Nanobody variants against bacterial ribosomal protein uS9

The target is small ribosomal subunit protein uS9: MADRIYATGRRKESTARVWITPGTGEVSINGRNLEEYFDRETLRMQAMMPFDVTDTRGQFDVYATIAGGGIAGQAGALRHGIARALSDFDTDKMRPKLKAAGFLTRDPRMVERKKYGKHKARKSTQFSKR

The starting binder is a 123-residue nanobody: EVQLLESGGGEVQPGGSLRLSCAASGFALGFVDMSWYRQAPGKQREWVSTITRRGSTEYAESVKGRFTISRDNAKNTLYLQMSSLRAEDTAVYYCATKLRHLRFGKWHEIEYWGQGTLVTVKP

The predicted pose of the binder on its target:
Amino acid sequence: MADRIYATGRRKESTARVWITPGTGEVSINGRNLEEYFDRETLRMQAMMPFDVTDTRGQFDVYATIAGGGIAGQAGALRHGIARALSDFDTDKMRPKLKAAGFLTRDPRMVERKKYGKHKARKSTQFSKR
Amino acid sequence: EVQLLESGGGEVQPGGSLRLSCAASGFALGFVDMSWYRQAPGKQREWVSTITRRGSTEYAESVKGRFTISRDNAKNTLYLQMSSLRAEDTAVYYCATKLRHLRFGKWHEIEYWGQGTLVTVKP
Repeated sequence: MADRIYATGRRKESTARVWITPGTGEVSINGRNLEEYFDRETLRMQAMMPFDVTDTRGQFDVYATIAGGGIAGQAGALRHGIARALSDFDTDKMRPKLKAAGFLTRDPRMVERKKYGKHKARKSTQFSKR
Repeated sequence: EVQLLESGGGEVQPGGSLRLSCAASGFALGFVDMSWYRQAPGKQREWVSTITRRGSTEYAESVKGRFTISRDNAKNTLYLQMSSLRAEDTAVYYCATKLRHLRFGKWHEIEYWGQGTLVTVKP
């Protein structure tokens, strides 16, 4: 018998509560299917990216509830939650791929959004580059 | 669509060996527990062996030491290596699993079975 794996995901004000189990690719979000909940293809693709990088498309069923934020943030929250659930399901085989893709942490670009320095010449070199 | 298809059955002399295969499609068999069952003519279906998703194996006492369950996750195939076969091992052998599906907004557990493959051990 396959167990459900639970995880949460977050992006900005959005929170996703996600359950996955091995299955046939069924998705339910707040009681609606994937196409009903995210009407833009780019959001659906973003949310399901963890299955792409682990090569597991169609192999899990997903049940999720999402609250807060706008629809784009919710897609990111769902992606984060799915990635954490997959990592917990099979840490040895899935976590390295999810980590390399950056799906296991909150969006780090959000944390570093204040950087702008157009000065440039090049040069140097003795400070950390982040 | 979830499907399980057994093969490898046939006639064998007592003491002989056979390797059964179960090709799975529509799901990743390495993510769930997979089992072999058998049903002799006129008898109830009985459990033979299970391999868990984590790779642990369990066997019915009647086959322990003679049968080995295994899988190849890359080929999505379950195996049962049978050796030291006896007349009482004559049966139709089935592979089976349970999946949990999201149907009508609720989680349901559904059993899936193959069509079976006949193993006959001559008297």

The site spans the target's N-terminal Met1 to Arg4, a strand and loop region from Trp19 to Ser28, another from Gln59 to Tyr63, and helical Phe89. All three of the nanobody's variable loops, CDR1 to CDR3, reach it. Numbering runs sequentially along each chain, with no antibody scheme.

Every structure and binding outcome here is computed rather than measured. Each round makes one mutation in the incumbent, the best binder so far.

1. Trp107→His shrinks a CDR3 side chain that rests against the target's Arg4, Thr21, Asp61 and Tyr63. Can this variant out-bind the starting design in the prediction? No, it falls short. The model cannot place the variant reliably, so its contacts are unknown. Histidine's smaller, more polar ring probably covers this strand surface less well than tryptophan's indole.

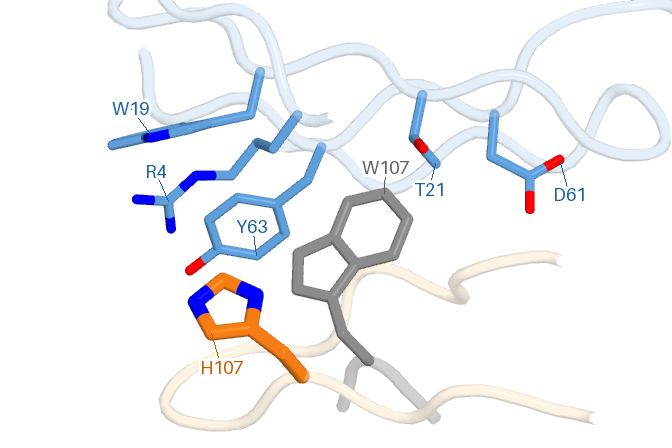
Trp107→His is shown with the old side chain in gray, the new one in orange, and target Arg4, Trp19, Thr21, Asp61 and Tyr63 in blue. Throughout, dashed lines are the polar contacts of just the one model drawn; a bond that most other predictions lack is treated as absent in the text.

2. Phe31→Arg replaces a CDR1 ring lying among the target's Pro22, Thr56, Gln59, Phe60, Phe89 and Met94. Is the variant predicted to bind more tightly than the incumbent? No; computed binding is far weaker. No dependable arrangement of the complex emerges. The pocket is largely nonpolar, and burying a charge there would likely be costly.

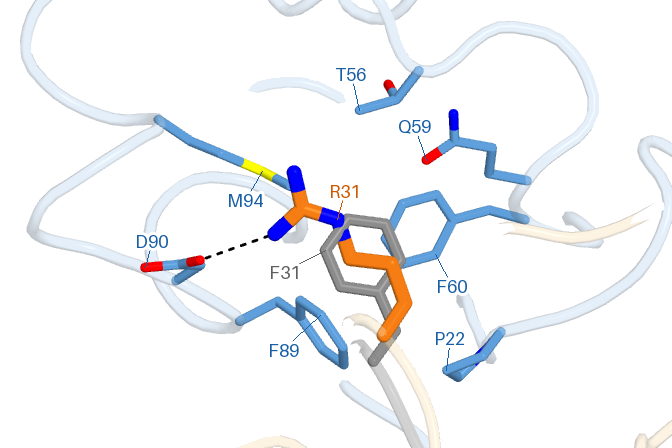
Phe31→Arg is shown among target Pro22, Thr56, Gln59, Phe60, Phe89 and Met94.

3. Leu102→Phe alters a CDR3 residue touching the target's Ser28 and Tyr63. Does it strengthen, weaken or preserve predicted binding? It strengthens it, by this estimate, and the variant becomes the incumbent. Phe102 lies against target Tyr63, which it may fit better than branched leucine does. The gain could also come from shifts elsewhere: binder Val32 and Asp33 now pack against target Ala2 and Met1, respectively, and binder His101 trades target Thr24 for a hydrogen bond to target Asp61, which binder Trp107 leaves.

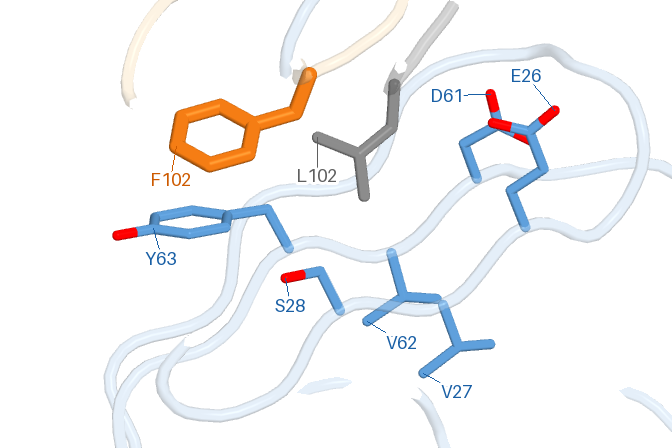
Leu102→Phe is shown near target Glu26, Ser28, Asp61 and Tyr63.

4. Phe31→Leu puts a smaller aliphatic group where the ring meets the target's Pro22, Thr56, Gln59, Phe60, Phe89 and Met94. Is this a gain-of-affinity mutation in the model? Yes, predicted affinity improves, and Leu31 is carried forward with Phe102. Leucine keeps target Pro22, Gln59, Phe60 and Phe89 but gives up Thr56 and Met94, while binder His101 loses its hydrogen bond. Leucine may simply sit more comfortably in the pocket, despite touching less of it.

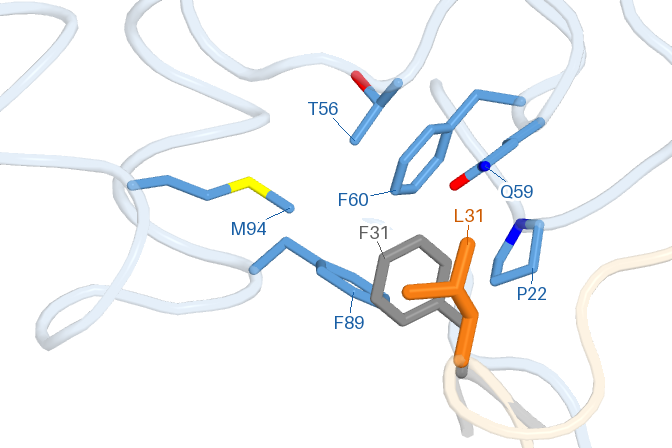
Phe31→Leu is shown among target Pro22, Thr56, Gln59, Phe60, Phe89 and Met94.

5. Asp33→Ile changes a CDR1 residue that touches target Met1 and shares a backbone-to-backbone hydrogen bond with it. Can the variant be expected to out-bind the incumbent? No, it falls far short. Ile33 still touches Met1, but the hydrogen bond is gone, and binder Arg53 stops packing against target Asp3. A bulky, beta-branched side chain may disturb how the target's N-terminus lies on the binder.

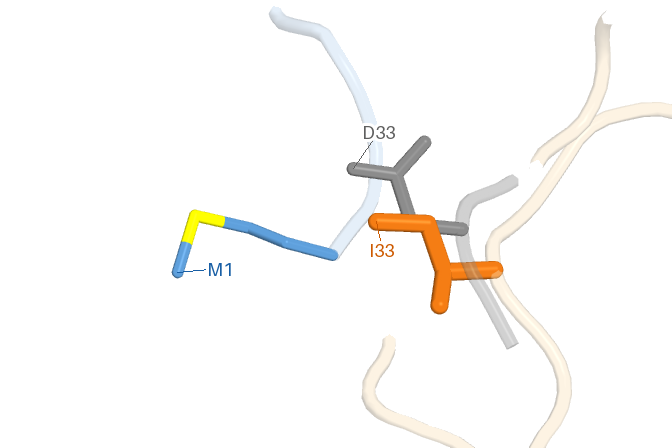
Asp33→Ile is shown beside target Met1.

6. Leu31→Met lengthens the side chain nestled against the target's Pro22, Gln59, Phe60 and Phe89. Does the modelled variant bind more tightly than the incumbent? No; predicted binding is much weaker. Its placement is too uncertain for contacts to explain why. Methionine is also nonpolar, so its unbranched shape or greater flexibility may be the difficulty.

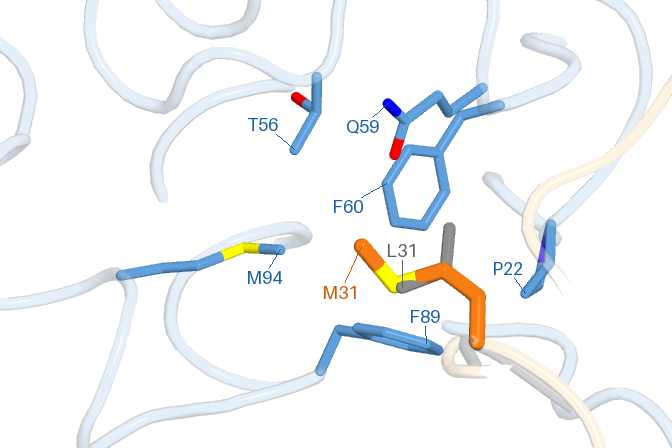
Leu31→Met is shown among target Pro22, Thr56, Gln59, Phe60, Phe89 and Met94.

7. Arg53→Met removes a CDR2 charge. The arginine lies against target Asp3 and Phe89, forming a salt bridge with the former and a hydrogen bond to the latter's backbone. Is binding estimated to strengthen, weaken or hold? It weakens greatly, by this estimate. Met53 keeps only the packing against Phe89, and the links from binder Val32 to target Ala2 and from binder Asp33 to the target Met1 backbone disappear. The likely cause is that methionine cannot reproduce arginine's polar interactions.

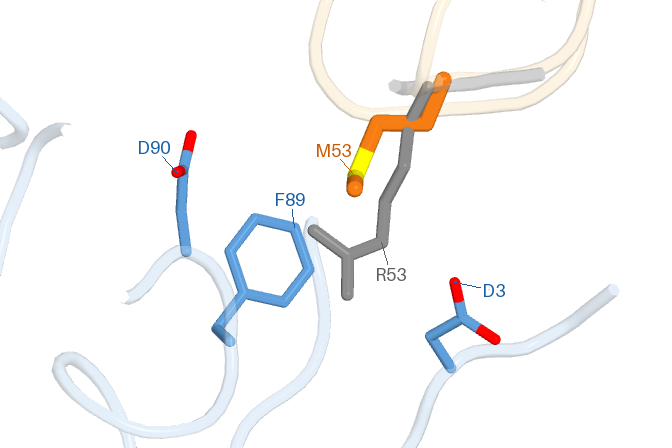
Arg53→Met is shown with target Asp3, Phe89 and Asp90.

8. Leu31→Ser places a small polar group where leucine contacts the target's Pro22, Gln59, Phe60 and Phe89. Is this predicted to be a gain-of-affinity mutation? No, it sharply reduces computed affinity. The prediction settles on no trustworthy binding geometry. Serine probably leaves the pocket underfilled and offers its aromatic walls little nonpolar surface.

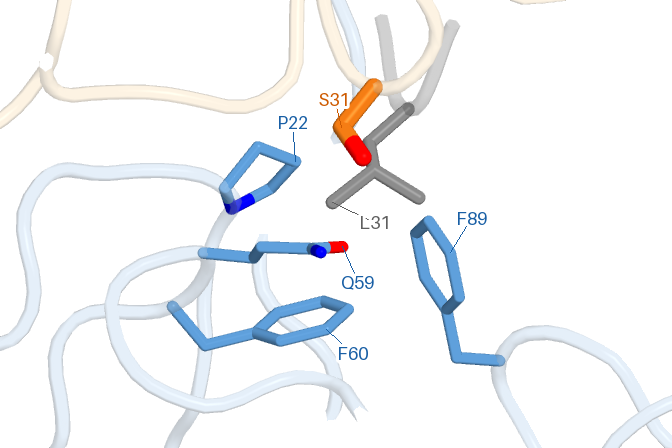
Leu31→Ser is shown among target Pro22, Gln59, Phe60 and Phe89.

9. Trp107→Pro replaces the indole that now spans the target's Arg4, Trp19, Thr21 and Tyr63. Can this variant out-bind the incumbent in the model? No, it trails by a wide margin. Pro107 reaches only Arg4. Binder Phe102 picks up target Arg4, Trp19 and Ile20, while binder Asp33 loses its backbone bond to target Met1. The rearrangement apparently cannot make up for the missing indole, and proline may also distort the loop.

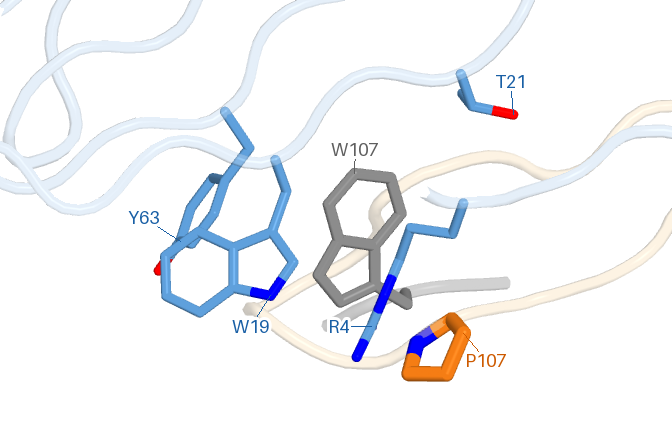
Trp107→Pro is shown with target Arg4, Trp19, Thr21 and Tyr63.

10. Phe27→Leu changes a CDR1 residue that only grazes target Gly23. Is the variant expected to bind more tightly than the incumbent? No; predicted binding is weaker. Leu27 makes no lasting contact with the target. Binder Val32 loses target Ala2, and binder Asp33 gains a hydrogen bond to the backbone of target Met1. Phe27 may matter indirectly, by supporting the shape of CDR1.

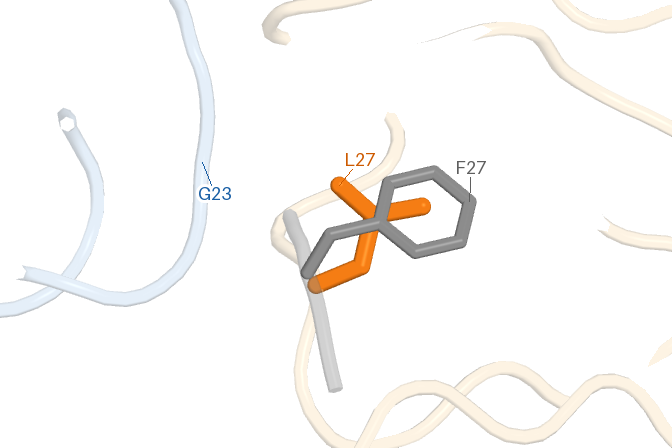
Phe27→Leu is shown near target Gly23.

11. Leu99→Tyr enlarges a CDR3 residue in faint contact with the target's Ala2 and Pro22. Does the prediction have binding strengthened, weakened or preserved? It is weakened, and by a lot. The complex cannot be modelled with confidence, so no contacts account for the drop. One possibility is that tyrosine crowds the neighboring loops.

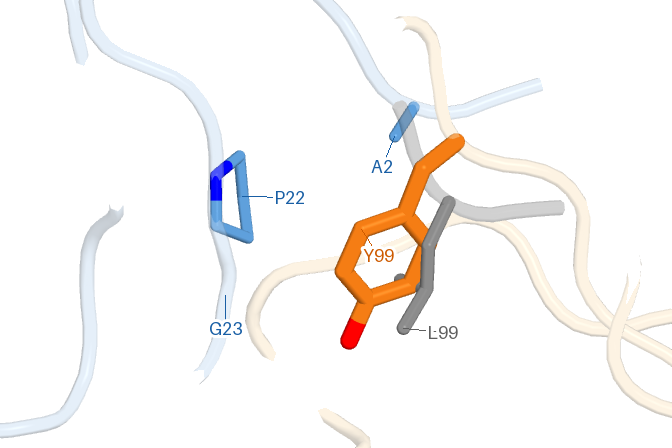
Leu99→Tyr is shown near target Ala2, Pro22 and Gly23.

12. Phe102→Glu puts an acid in place of the ring now touching the target's Ser28 and Tyr63. Does it bring a gain in computed affinity? No, predicted affinity falls. Glu102 still meets Tyr63 but no longer reaches Ser28. A carboxylate favors water and is probably a poorer partner for the tyrosine ring than a nonpolar group is.

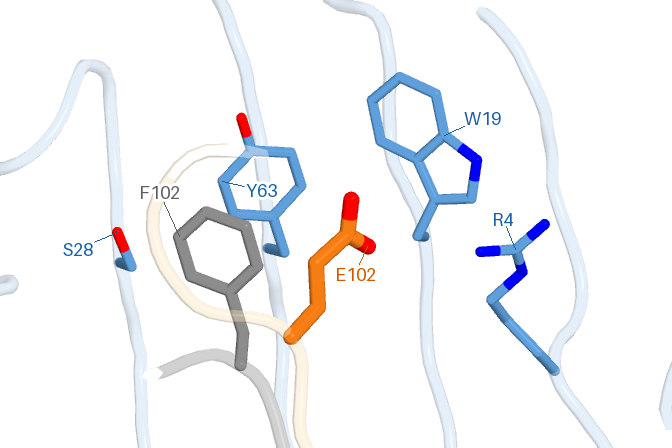
Phe102→Glu is shown with target Arg4, Trp19, Ser28 and Tyr63.

13. Trp107→Tyr swaps one aromatic for another at the position covering the target's Arg4, Trp19, Thr21 and Tyr63. Is this variant predicted to out-bind the incumbent? No, it falls far short. Tyr107 retains only Arg4, and binder Val32 and Asp33 lose their hold on target Ala2 and Met1. Together with the histidine and proline results, this suggests that the patch needs the breadth of the indole and that aromatic character alone is insufficient.

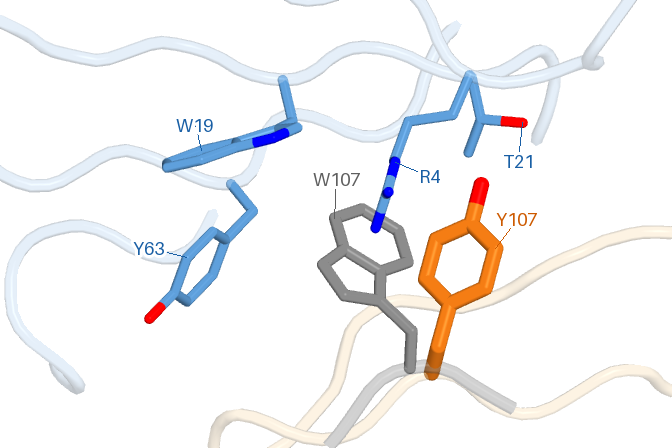
Trp107→Tyr is shown with target Arg4, Trp19, Thr21 and Tyr63.

14. Val32→Ile adds a carbon to a CDR1 side chain resting on the target's Ala2 and Pro22. Does the variant bind more tightly in the model? No, predicted binding is essentially unchanged, and Val32 stays. Ile32 keeps those partners and adds target Met1. There seems to be room for the extra bulk, but little reward for it.

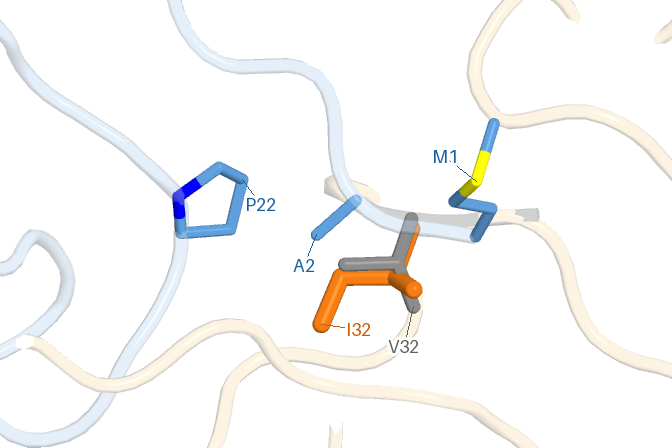
Val32→Ile is shown with target Met1, Ala2 and Pro22.

15. Phe102→Met substitutes a flexible nonpolar chain for the ring against the target's Ser28 and Tyr63. What is the best estimate: stronger, weaker or preserved binding? Binding is preserved, by this prediction, and the incumbent keeps Phe102. Met102 touches only Tyr63, just as glutamate does. Their different outcomes suggest that nonpolar contact with Tyr63 matters more than reaching Ser28, and that a ring is optional.

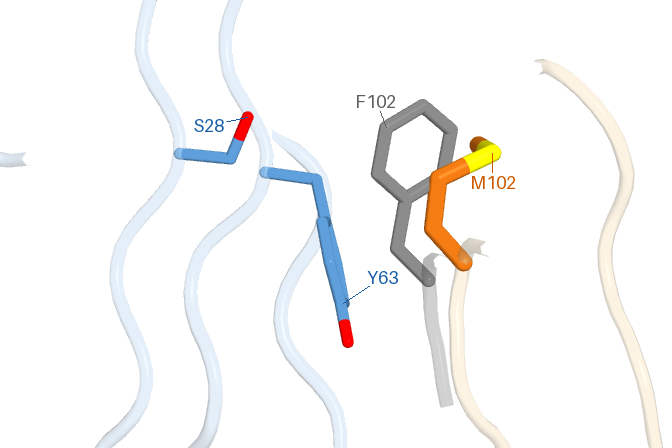
Phe102→Met is shown beside target Ser28 and Tyr63.

16. Arg53→Phe replaces the residue that packs against target Asp3 and Phe89, pairing with the Asp3 charge and bonding to the Phe89 backbone. Is this a gain-of-affinity mutation in the prediction? No, it greatly reduces modelled affinity. Phe53 touches target Ala2 and Phe89 but makes neither polar interaction. Binder Arg100 takes up a salt bridge with target Asp3, while binder Val32 loses Ala2 and binder Asp33 exchanges its backbone-to-backbone bond for another hydrogen bond to target Met1. As with methionine, packing seems unable to replace arginine's charged tip.

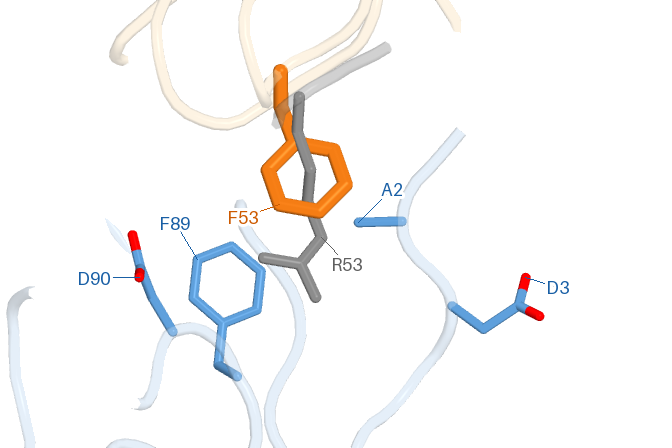
Arg53→Phe is shown with target Ala2, Asp3, Phe89 and Asp90.

17. Arg100→Met changes a CDR3 residue that lies against target Arg4, another positive side chain. Can the variant out-bind the incumbent in the prediction? Yes, it can, and it becomes the incumbent. Met100 settles against target Ala2 and Thr21, although binder Val32 loses Ala2 and binder Asp33 loses its bond and packing with target Met1. Relief of charge repulsion and the new nonpolar contact may both contribute; this mutation does not separate them.

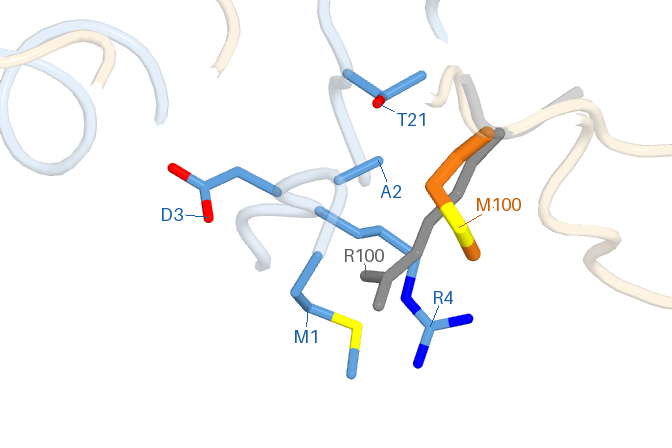
Arg100→Met is shown with target Met1, Ala2, Asp3, Arg4 and Thr21.

18. Leu31→Val shortens the side chain held among the target's Pro22, Gln59, Phe60 and Phe89. Is the variant computed to bind more tightly than the incumbent? No; predicted binding is weaker. Val31 keeps Pro22, Phe60 and Phe89 but misses Gln59, while binder Trp107 gains target Thr21. Valine probably has suitable chemistry but too little reach to fill the pocket.

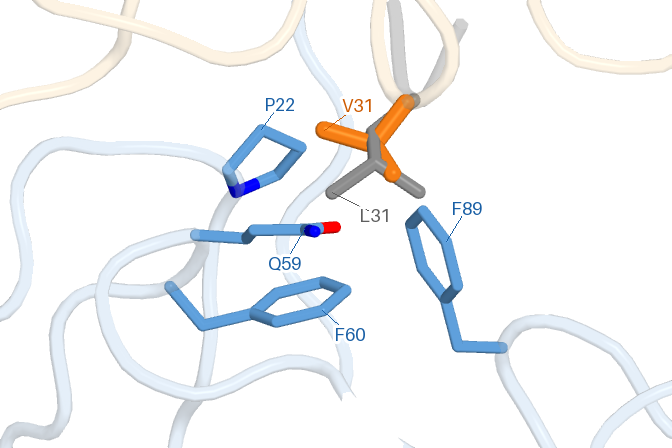
Leu31→Val is shown among target Pro22, Gln59, Phe60 and Phe89.

The best design overall carries Phe31→Leu, Arg100→Met and Leu102→Phe. It ranks far above the start in predicted binding, and its interface is modelled with confidence.

Its sequence is: EVQLLESGGGEVQPGGSLRLSCAASGFALGLVDMSWYRQAPGKQREWVSTITRRGSTEYAESVKGRFTISRDNAKNTLYLQMSSLRAEDTAVYYCATKLMHFRFGKWHEIEYWGQGTLVTVKP

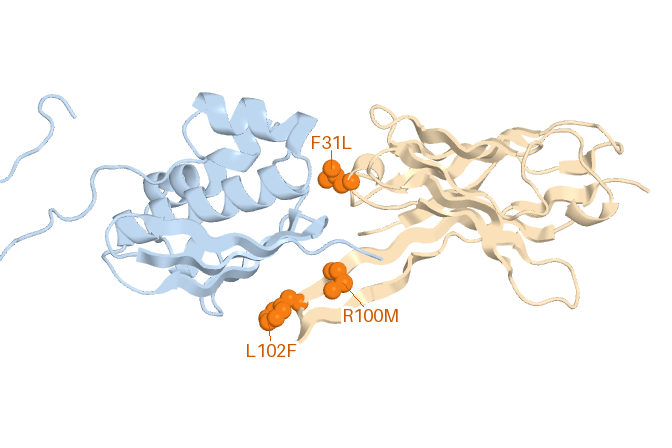
The whole final complex is shown with the target in pale blue, the binder in pale orange and the side chains that differ from the start as orange spheres.

Against this target, the predictions favor a binder anchored at positions 31, 53 and 107. Leucine at 31 best suits the pocket of target Pro22, Phe60 and Phe89; phenylalanine and valine do less well, and methionine, serine and arginine do much worse. Arginine at 53 supplies a charge for target Asp3 and a hydrogen bond for the Phe89 backbone. Tryptophan at 107 covers target Arg4, Trp19 and Tyr63, and no smaller ring tried matches it.

Around these anchors, the predictions favor uncharged methionine at binder position 100, phenylalanine or methionine at 102, and valine or isoleucine at 32. The final model also pairs binder Ala28 with target Gln59, binder Arg103 with target Glu26, and binder Glu109 with the backbone of target Ala2, though no round tests these. The binder's Phe27, Asp33 and Leu99 are best kept, even with little direct contact in the final model. The predictions argue against a positive charge at 100 beside target Arg4, an acid at 102 against target Tyr63, and purely nonpolar replacements at 53.